# A minibinder along a tyrosine-rich edge of a Streptomyces SH3 domain protein

A loop tyrosine stood out at this site, offering a partner both an aromatic ring to lean on and an exposed backbone to pair with. It belonged to the target, an SH3 domain-containing protein from Streptomyces. All structures and changes in binding described here were predicted by computation, and none was measured.

Target sequence: MFLRTRAGRNTASVLTTLLLLGGMGAATAGTSHAGSQAVYCNVYGGVNGGGQGVMKGTYNLKNGPSASCPNQRSVSTNTTFYFWCGGYNDAGNLWLYGRVAGGTSASDYGWMSADNFKSWPTGWSYC

Starting 63-residue minibinder: MKKKKIRYLLVYAEPGTSVEDAERFAQRKMGPNAKLLSVTPKPLPDGGTQYVFRFEVDEDDLQ

Backbone model:
């Protein structure tokens, strides 16, 4: 099954399951994050591959492939991010694990949403 | 000694790779002291599998 049933994010029949359990979520903020149970954080990407992206805005680098995960640090617009690998979170969204250019500490490694780059990421390998 | 923490490892396995081989790879990556708690496969369009391995590790971070 393909990953994310919320392709499009637009209401769509965002899968039924969500309706059953996250009833409340469906109304919250217009989206029911309540259904997304498998948010995992503190995630390591096991492969050092290739590719890079440039930040299209200022976003937080996360310790796992989800906006709900703890922040590692802020990464400014136009910063280069070198990909080590990529993967999909349980919601089906692509995140890249990698290193902020110029960074030398553990907080410079982490996950960044594919949507946060000026262009859709290419050249990356699966973790 | 210290606290135990949960750490996840994301691993892609090419088509045809057994789950046992993927688990051995994950264990090697996390070290002999990490305890594998669960394995969650996600089939990918190319026929491969993305595994999420959940480990219990000592505070010995690894970033």
């Amino acid at each position: 099954m393909f990953l994310r049933t919320r392709a499009g994010r637009n209401t769509a029949s965002v899968l039924t399951t969500l309706l059953l359990l996250g009833g409340m979520g469906a109304a919250t903020a217009g989206t029911s994050h309540a259904g997304s149970q498998a948010v995992y954080c503190n995630v390591y990407g096991g492969v050092n591959g290739g590719g890079q992206g440039v930040m299209k805005g200022t976003y937080n680098l996360k310790n796992g492939p989800s906006a709900s995960c703890p922040n590692q640090r802020s990464v400014s617009t136009n910063t280069t991010f070198y990909f080590w690998c990529g993967g999909y979170n349980d919601a089906g969204n692509l995140w890249l694990y990698g290193r902020v250019a110029g960074g030398t500490s553990a907080s410079d490694y982490g996950w960044m949403s594919a949507d946060n780059f000026k262009s859709w990421p290419t050249g990356w390998s699966y973790c | 000694m210290k606290k135990k923490k949960i750490r996840y490892l994301l691993v892609y396995a090419e088509p045809g790779t057994s789950v046992e081989d993927a688990e051995r790879f994950a264990q090697r990556k996390m070290g002999p002291n990490a305890k594998l708690l669960s394995v969650t496969p996600k089939p990918l369009p190319d026929g491969g599998t993305q595994y999420v391995f959940r480990f219990e590790v000592d505070e010995d971070d690894l970033q």

That tyrosine was the target's Y44. The binder's first strand ran alongside it, hydrogen-bonding backbone to backbone with target N42, Y44 and C127, while its second and third strands reached target Y40, Y88 and Y126. A script chose the changes, making each candidate from the running best.

## The face around target Y40 and Y44

The V52I candidate was predicted to bind more strongly than the starting design, and it became the running best. On the binder's third strand, isoleucine rested against target Y40 just as valine had. Its extra carbon may have covered the ring better, but the binder also took a different pose, so the gain could not be pinned on that contact.

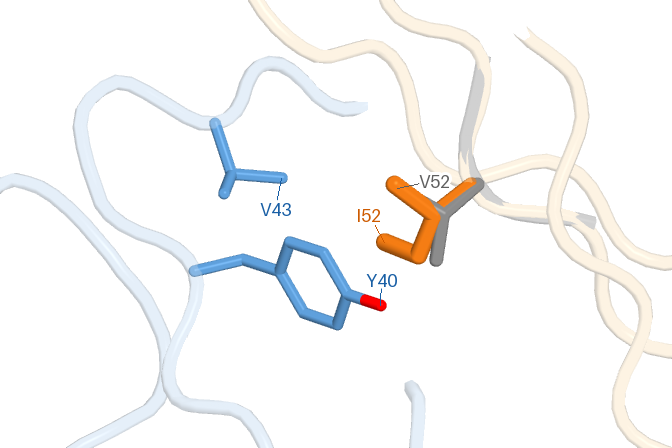
V52I near target Y40 and V43, with the old binder laid onto the new pose and, as in all close-ups, the old side chain gray, the new one orange and target residues blue. Only one of the repeated predictions is pictured each time, with dashes for its possible hydrogen bonds; the text counts only contacts that most of the models share.

Next came L10I, which tended to worsen modelled binding greatly. Binder L10, in the first strand, had paired with the backbone of target Y44 and leaned on C127. With isoleucine, no reliable placement emerged. Branching next to the backbone may have been awkward in this particular design, though there were no new contacts to test that idea against.

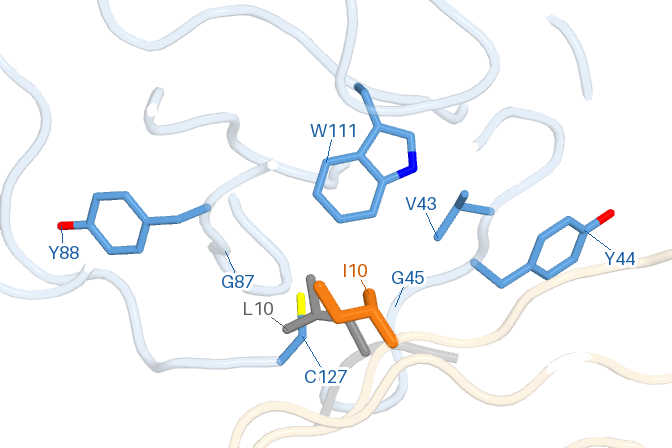
L10I among target V43, Y44, W111 and C127.

For the L9W candidate, predicted binding strength held about level, and the running best stayed. Leucine had covered target Y44 and G45, whereas tryptophan met only Y44. As the pose shifted, binder L10 reached target W111, but K29 in the binder's helix lost its hydrogen bond and packing with target G46. These gains and losses may have cancelled.

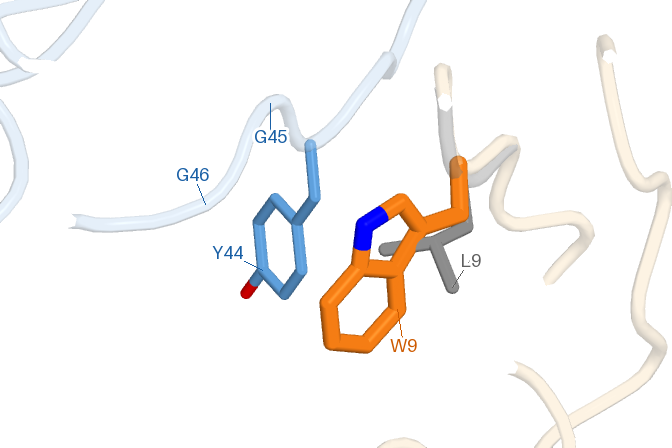
L9W beside target Y44, G45 and G46, with the old binder laid onto the new pose.

## The Y88 side and the target's C-terminus

The predicted effect of K42L was stronger binding, and the change was carried forward. On the binder's second strand, lysine had only grazed target N89 and D90, and leucine, in a different pose, only grazed target Y88. A nonpolar side chain is a reasonable neighbour for a ring, but such faint contact did not explain the gain.

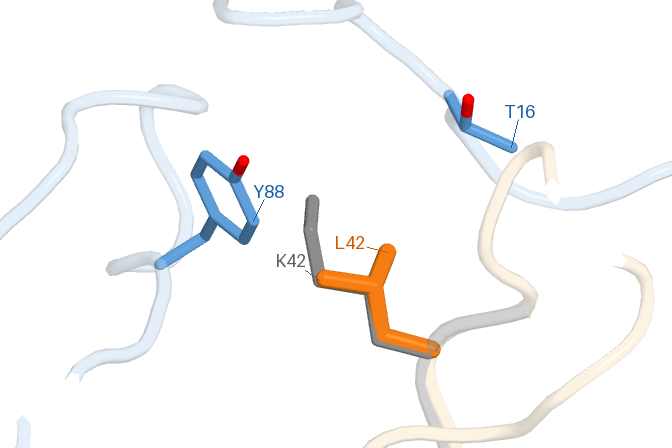
K42L near target Y88 and T16, with the old binder laid onto the new pose.

Under Q50V, interaction with the target was predicted to be heavily disfavoured. Binder Q50, on the third strand, had lain against target Y88 and hydrogen-bonded to its backbone. Valine is shorter and has no polar group for that bond, which may be why the candidate found no dependable pose.

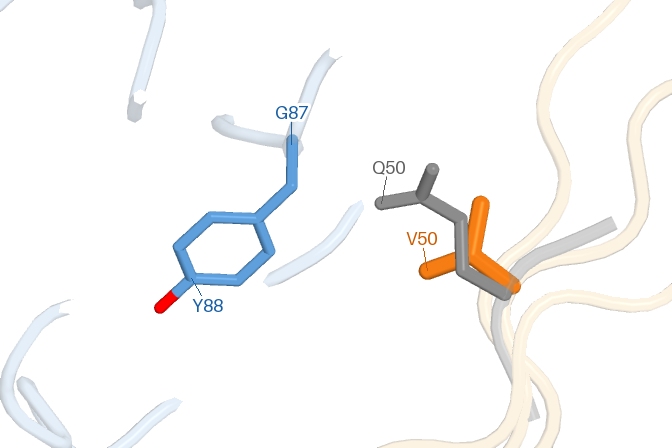
Q50V near target G87 and Y88, with the variant laid onto the earlier design's pose.

The candidate combining L9V and Y12K was predicted to show far weaker binding than the running best. Binder L9 had rested on target Y44, while binder Y12 had met target Y126 and paired with the backbone of C127. The pair could not be placed with confidence. Shortening the leucine and trading a ring for a flexible, charged chain could each have cost packing, but their effects were not separated.

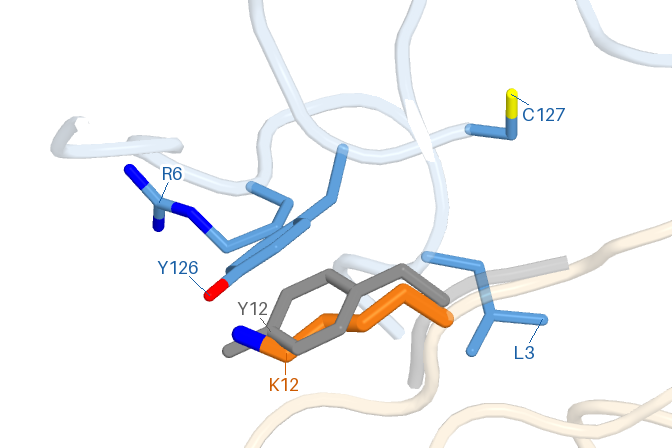
Y12K near target Y126 and C127, with the variant laid onto the earlier design's pose.

Then came E14R, which tended to leave computed binding alone and was not kept. Neither glutamate nor arginine made lasting contact with the target from this binder loop. The pose moved, but the charge reversal apparently had little to act on.

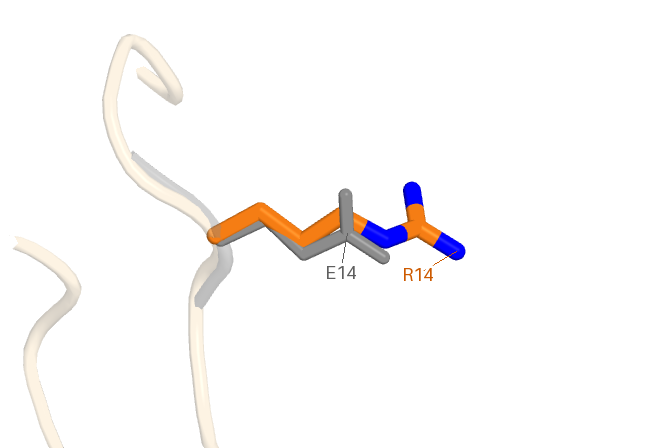
E14R, with the old binder laid onto the new pose and no target residue close enough to draw.

For the candidate with L10F and Y12H, predicted binding strength shrank. Phenylalanine kept the backbone pairing with target Y44 and the contact with W111, and added V43, P65 and G87, but left C127. Histidine preserved the tyrosine's contacts with target Y126 and C127, and binder K29 regained its bond to target G46. Touching more residues did not mean fitting better: the phenyl ring may have been too bulky, or histidine too small and polar a partner for Y126.

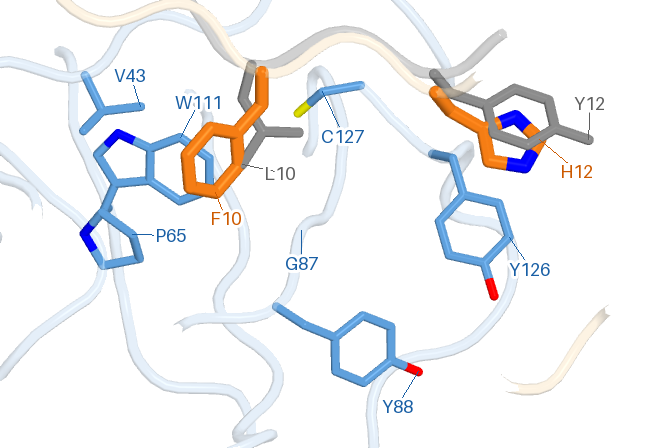
L10F and Y12H among target V43, P65, G87, W111, Y126 and C127.

The computed effect of Q50D was much weaker binding. As with valine, no trustworthy pose replaced the one in which binder Q50 had held target Y88. Aspartate is polar, but it is shorter than glutamine and, when charged, cannot donate a hydrogen bond. Together the two substitutions suggested that the position needed glutamine's reach and amide group.

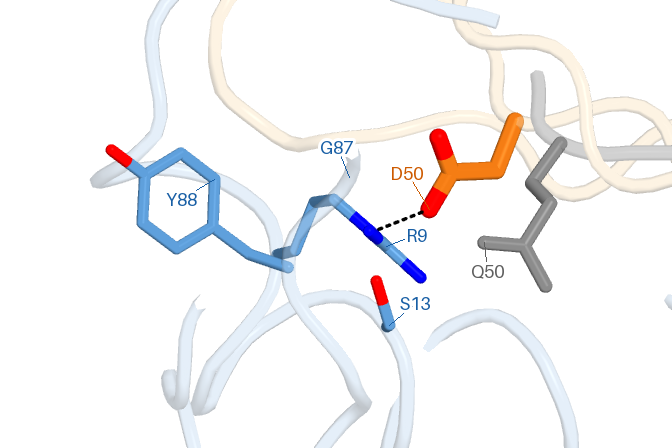
Q50D near target G87 and Y88.

## The second strand and the tyrosine rings

Under L9Y with T40S, the modelled interaction was strongly favoured, and this candidate became the running best. Binder Y9 covered target Y44 and G45, where leucine had by then met only Y44. Binder S40 hydrogen-bonded to target Y40, which threonine had merely brushed, and binder L10 picked up target V43. A flat ring suits a surface of tyrosine and glycine, though tryptophan had brought no gain there, and neither change was tried alone.

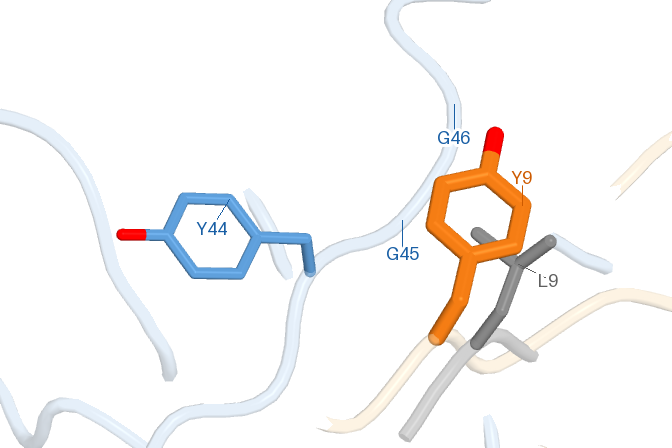
L9Y beside target Y44, G45 and G46.

The S40A candidate was predicted to bind on par with the running best, which was retained. Alanine gave up the hydrogen bond and hardly reached target Y40. The serine hydroxyl therefore seemed to matter little, implying that the preceding gain came from binder Y9, from a smaller residue at binder position 40, or from both.

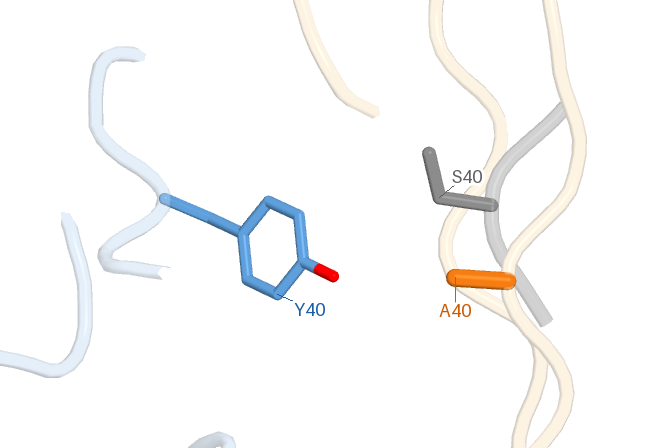
S40A beside target Y40.

Next was L44N, which tended to worsen predicted binding. Binder L44 had nestled against target Y88 and Y126, while asparagine only skimmed them. In the shifted pose, binder L42 gained target Y40 and D90, and binder P45 gained Y88, but the L10 contact with target V43 and the S40 bond to target Y40 disappeared. A polar amide was probably a poor substitute for a hydrophobic side chain bridging these rings.

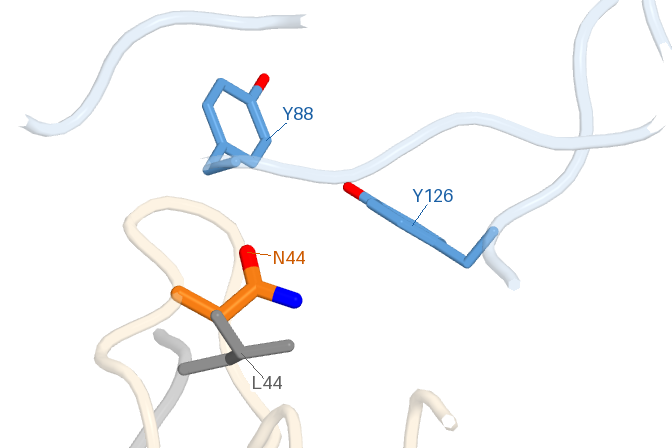
L44N beside target Y88 and Y126.

For the S40L candidate, computed binding strength fell sharply. Leucine pressed against target Y40 in place of the hydrogen bond, and the pose moved. Since alanine had lost that bond without harm, bulk was the likelier cause.

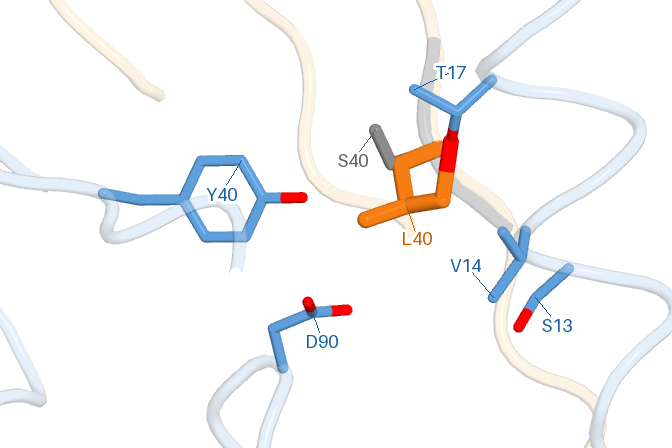
S40L near target Y40 and D90, with the old binder laid onto the new pose.

## The first strand along target N42 to Y44

The predicted effect of R7F was far weaker binding. In the running best, binder R7 both lay against target Y44 and hydrogen-bonded to it. Phenylalanine touched target N42 and Y44 but could not form that bond, and binder L10 lost target V43. Arginine's flat, charged tip can interact favourably with an aromatic ring, and a phenyl group apparently could not stand in for it.

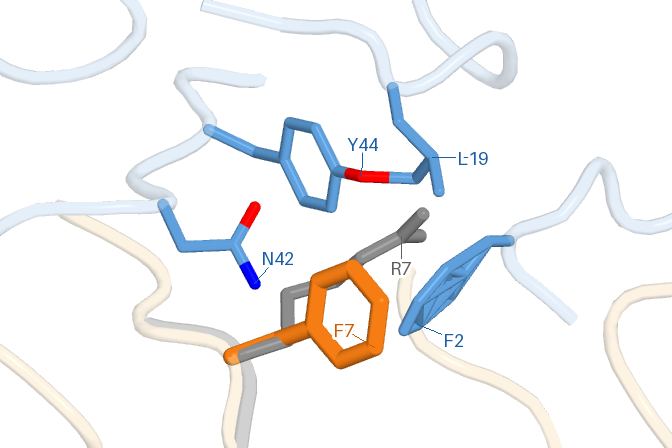
R7F beside target N42 and Y44, with the old binder laid onto the new pose.

Under I6L with R7K, interaction with the target was predicted to be disfavoured. Binder L6 kept the backbone bond to target N42, but lysine left Y44 for N42. Binder Y9 also lost target G45, L10 lost target V43, and S40 lost its bond to target Y40. Positive charge alone seemed insufficient at position 7, although I6L may have shared the blame.

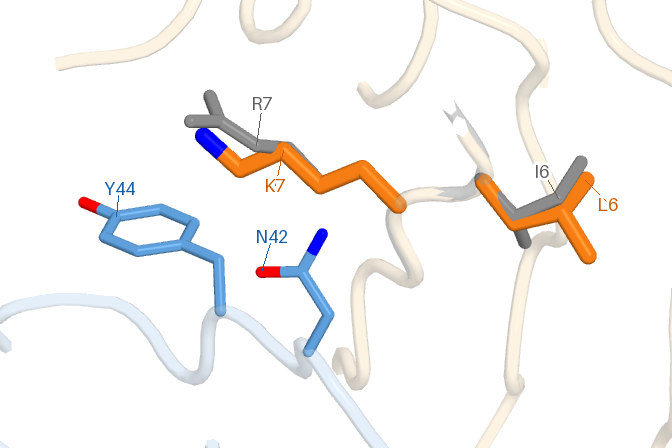
R7K and I6L near target N42 and Y44, with the old binder laid onto the new pose.

The candidate pairing L10I with P45K was predicted to show stronger binding than the running best, and it took its place. Isoleucine kept leucine's contacts with target V43, W111 and C127, along with the backbone pairing to Y44. In the binder's loop, P45 had grazed target Y126, whereas lysine had no stable partner; binder S40 now also packed against target Y40. These contacts did not explain the gain. Because L10I had fared so badly earlier, its effect probably depended on P45K or on the changes adopted in between.

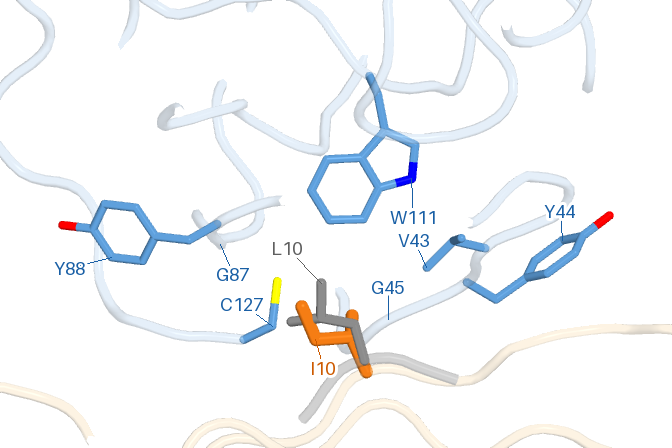
L10I among target V43, Y44, G87, W111 and C127.

Then came R7P with P43A, which tended to worsen modelled binding. Proline still lay against target Y44, but neighbouring binder I6 lost its backbone bond to target N42. Binder position 43 had no steady partner before or after. Proline fits poorly in strands and may have distorted this one, though P43A could have altered the binder's own shape.

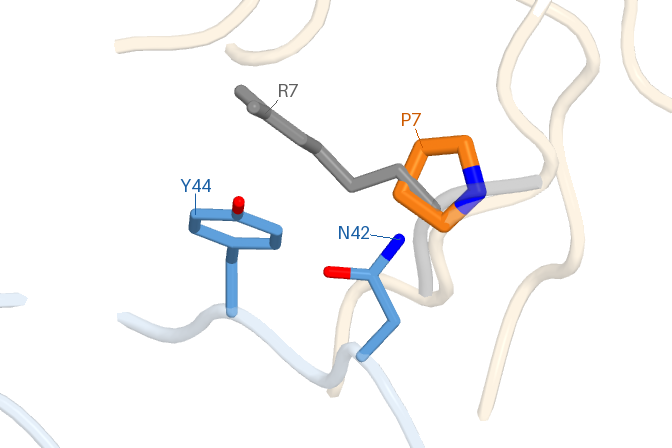
R7P beside target N42 and Y44, with the old binder laid onto the new pose.

For the I6V candidate, predicted binding strength persisted, and the running best stayed. The pose shifted, but the bond to target N42 survived. That bond used the binder's backbone, so trimming the side chain presumably cost little.

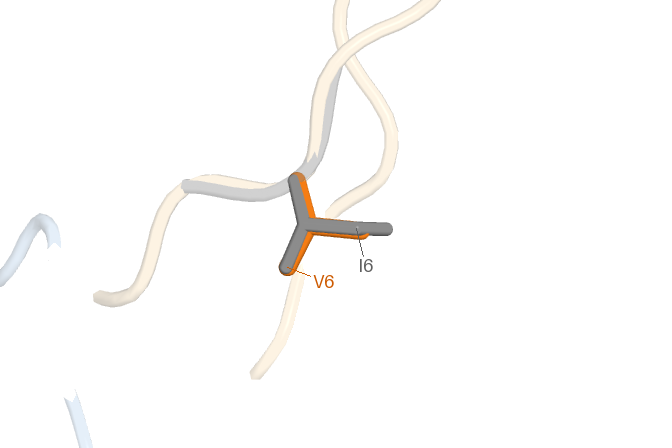
I6V, with the old binder laid onto the new pose and no target residue close enough to draw.

## The whole interface

The best design overall carried L9Y, L10I, T40S, K42L, P45K and V52I. It was predicted to bind far more strongly than the start, with a confidently modelled interface.

Final sequence: MKKKKIRYYIVYAEPGTSVEDAERFAQRKMGPNAKLLSVSPLPLKDGGTQYIFRFEVDEDDLQ

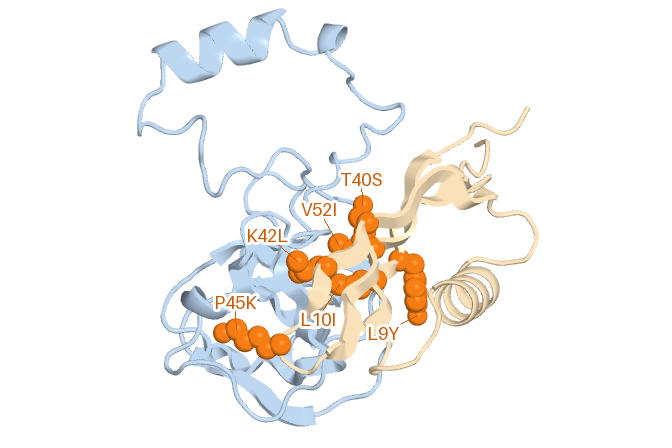
The final complex, with the target pale blue, the binder pale orange and the side chains that differ from the start as orange spheres.

The predictions favoured a binder strand whose backbone, at positions 6, 8, 10 and 12, bonded to target N42, Y44 and C127. Along it, they favoured arginine at 7 and tyrosine at 9 against target Y44, and a medium aliphatic residue at 10 against target V43, W111 and C127, with the choice of leucine or isoleucine depending on context. Binder Y12 covered target Y126, and binder Y8, never varied, covered target Y40 and V43.

On the other strands, they favoured glutamine at binder position 50 for the backbone of target Y88, leucines at 42 and 44 by the Y88 ring, and isoleucine at 52 with a small residue at 40 beside target Y40. They weighed against replacing binder R7 or Q50, putting asparagine at 44 or adding bulk at 40. With less certainty, since these came in pairs, they also weighed against valine at 9, phenylalanine at 10, and lysine or histidine at 12.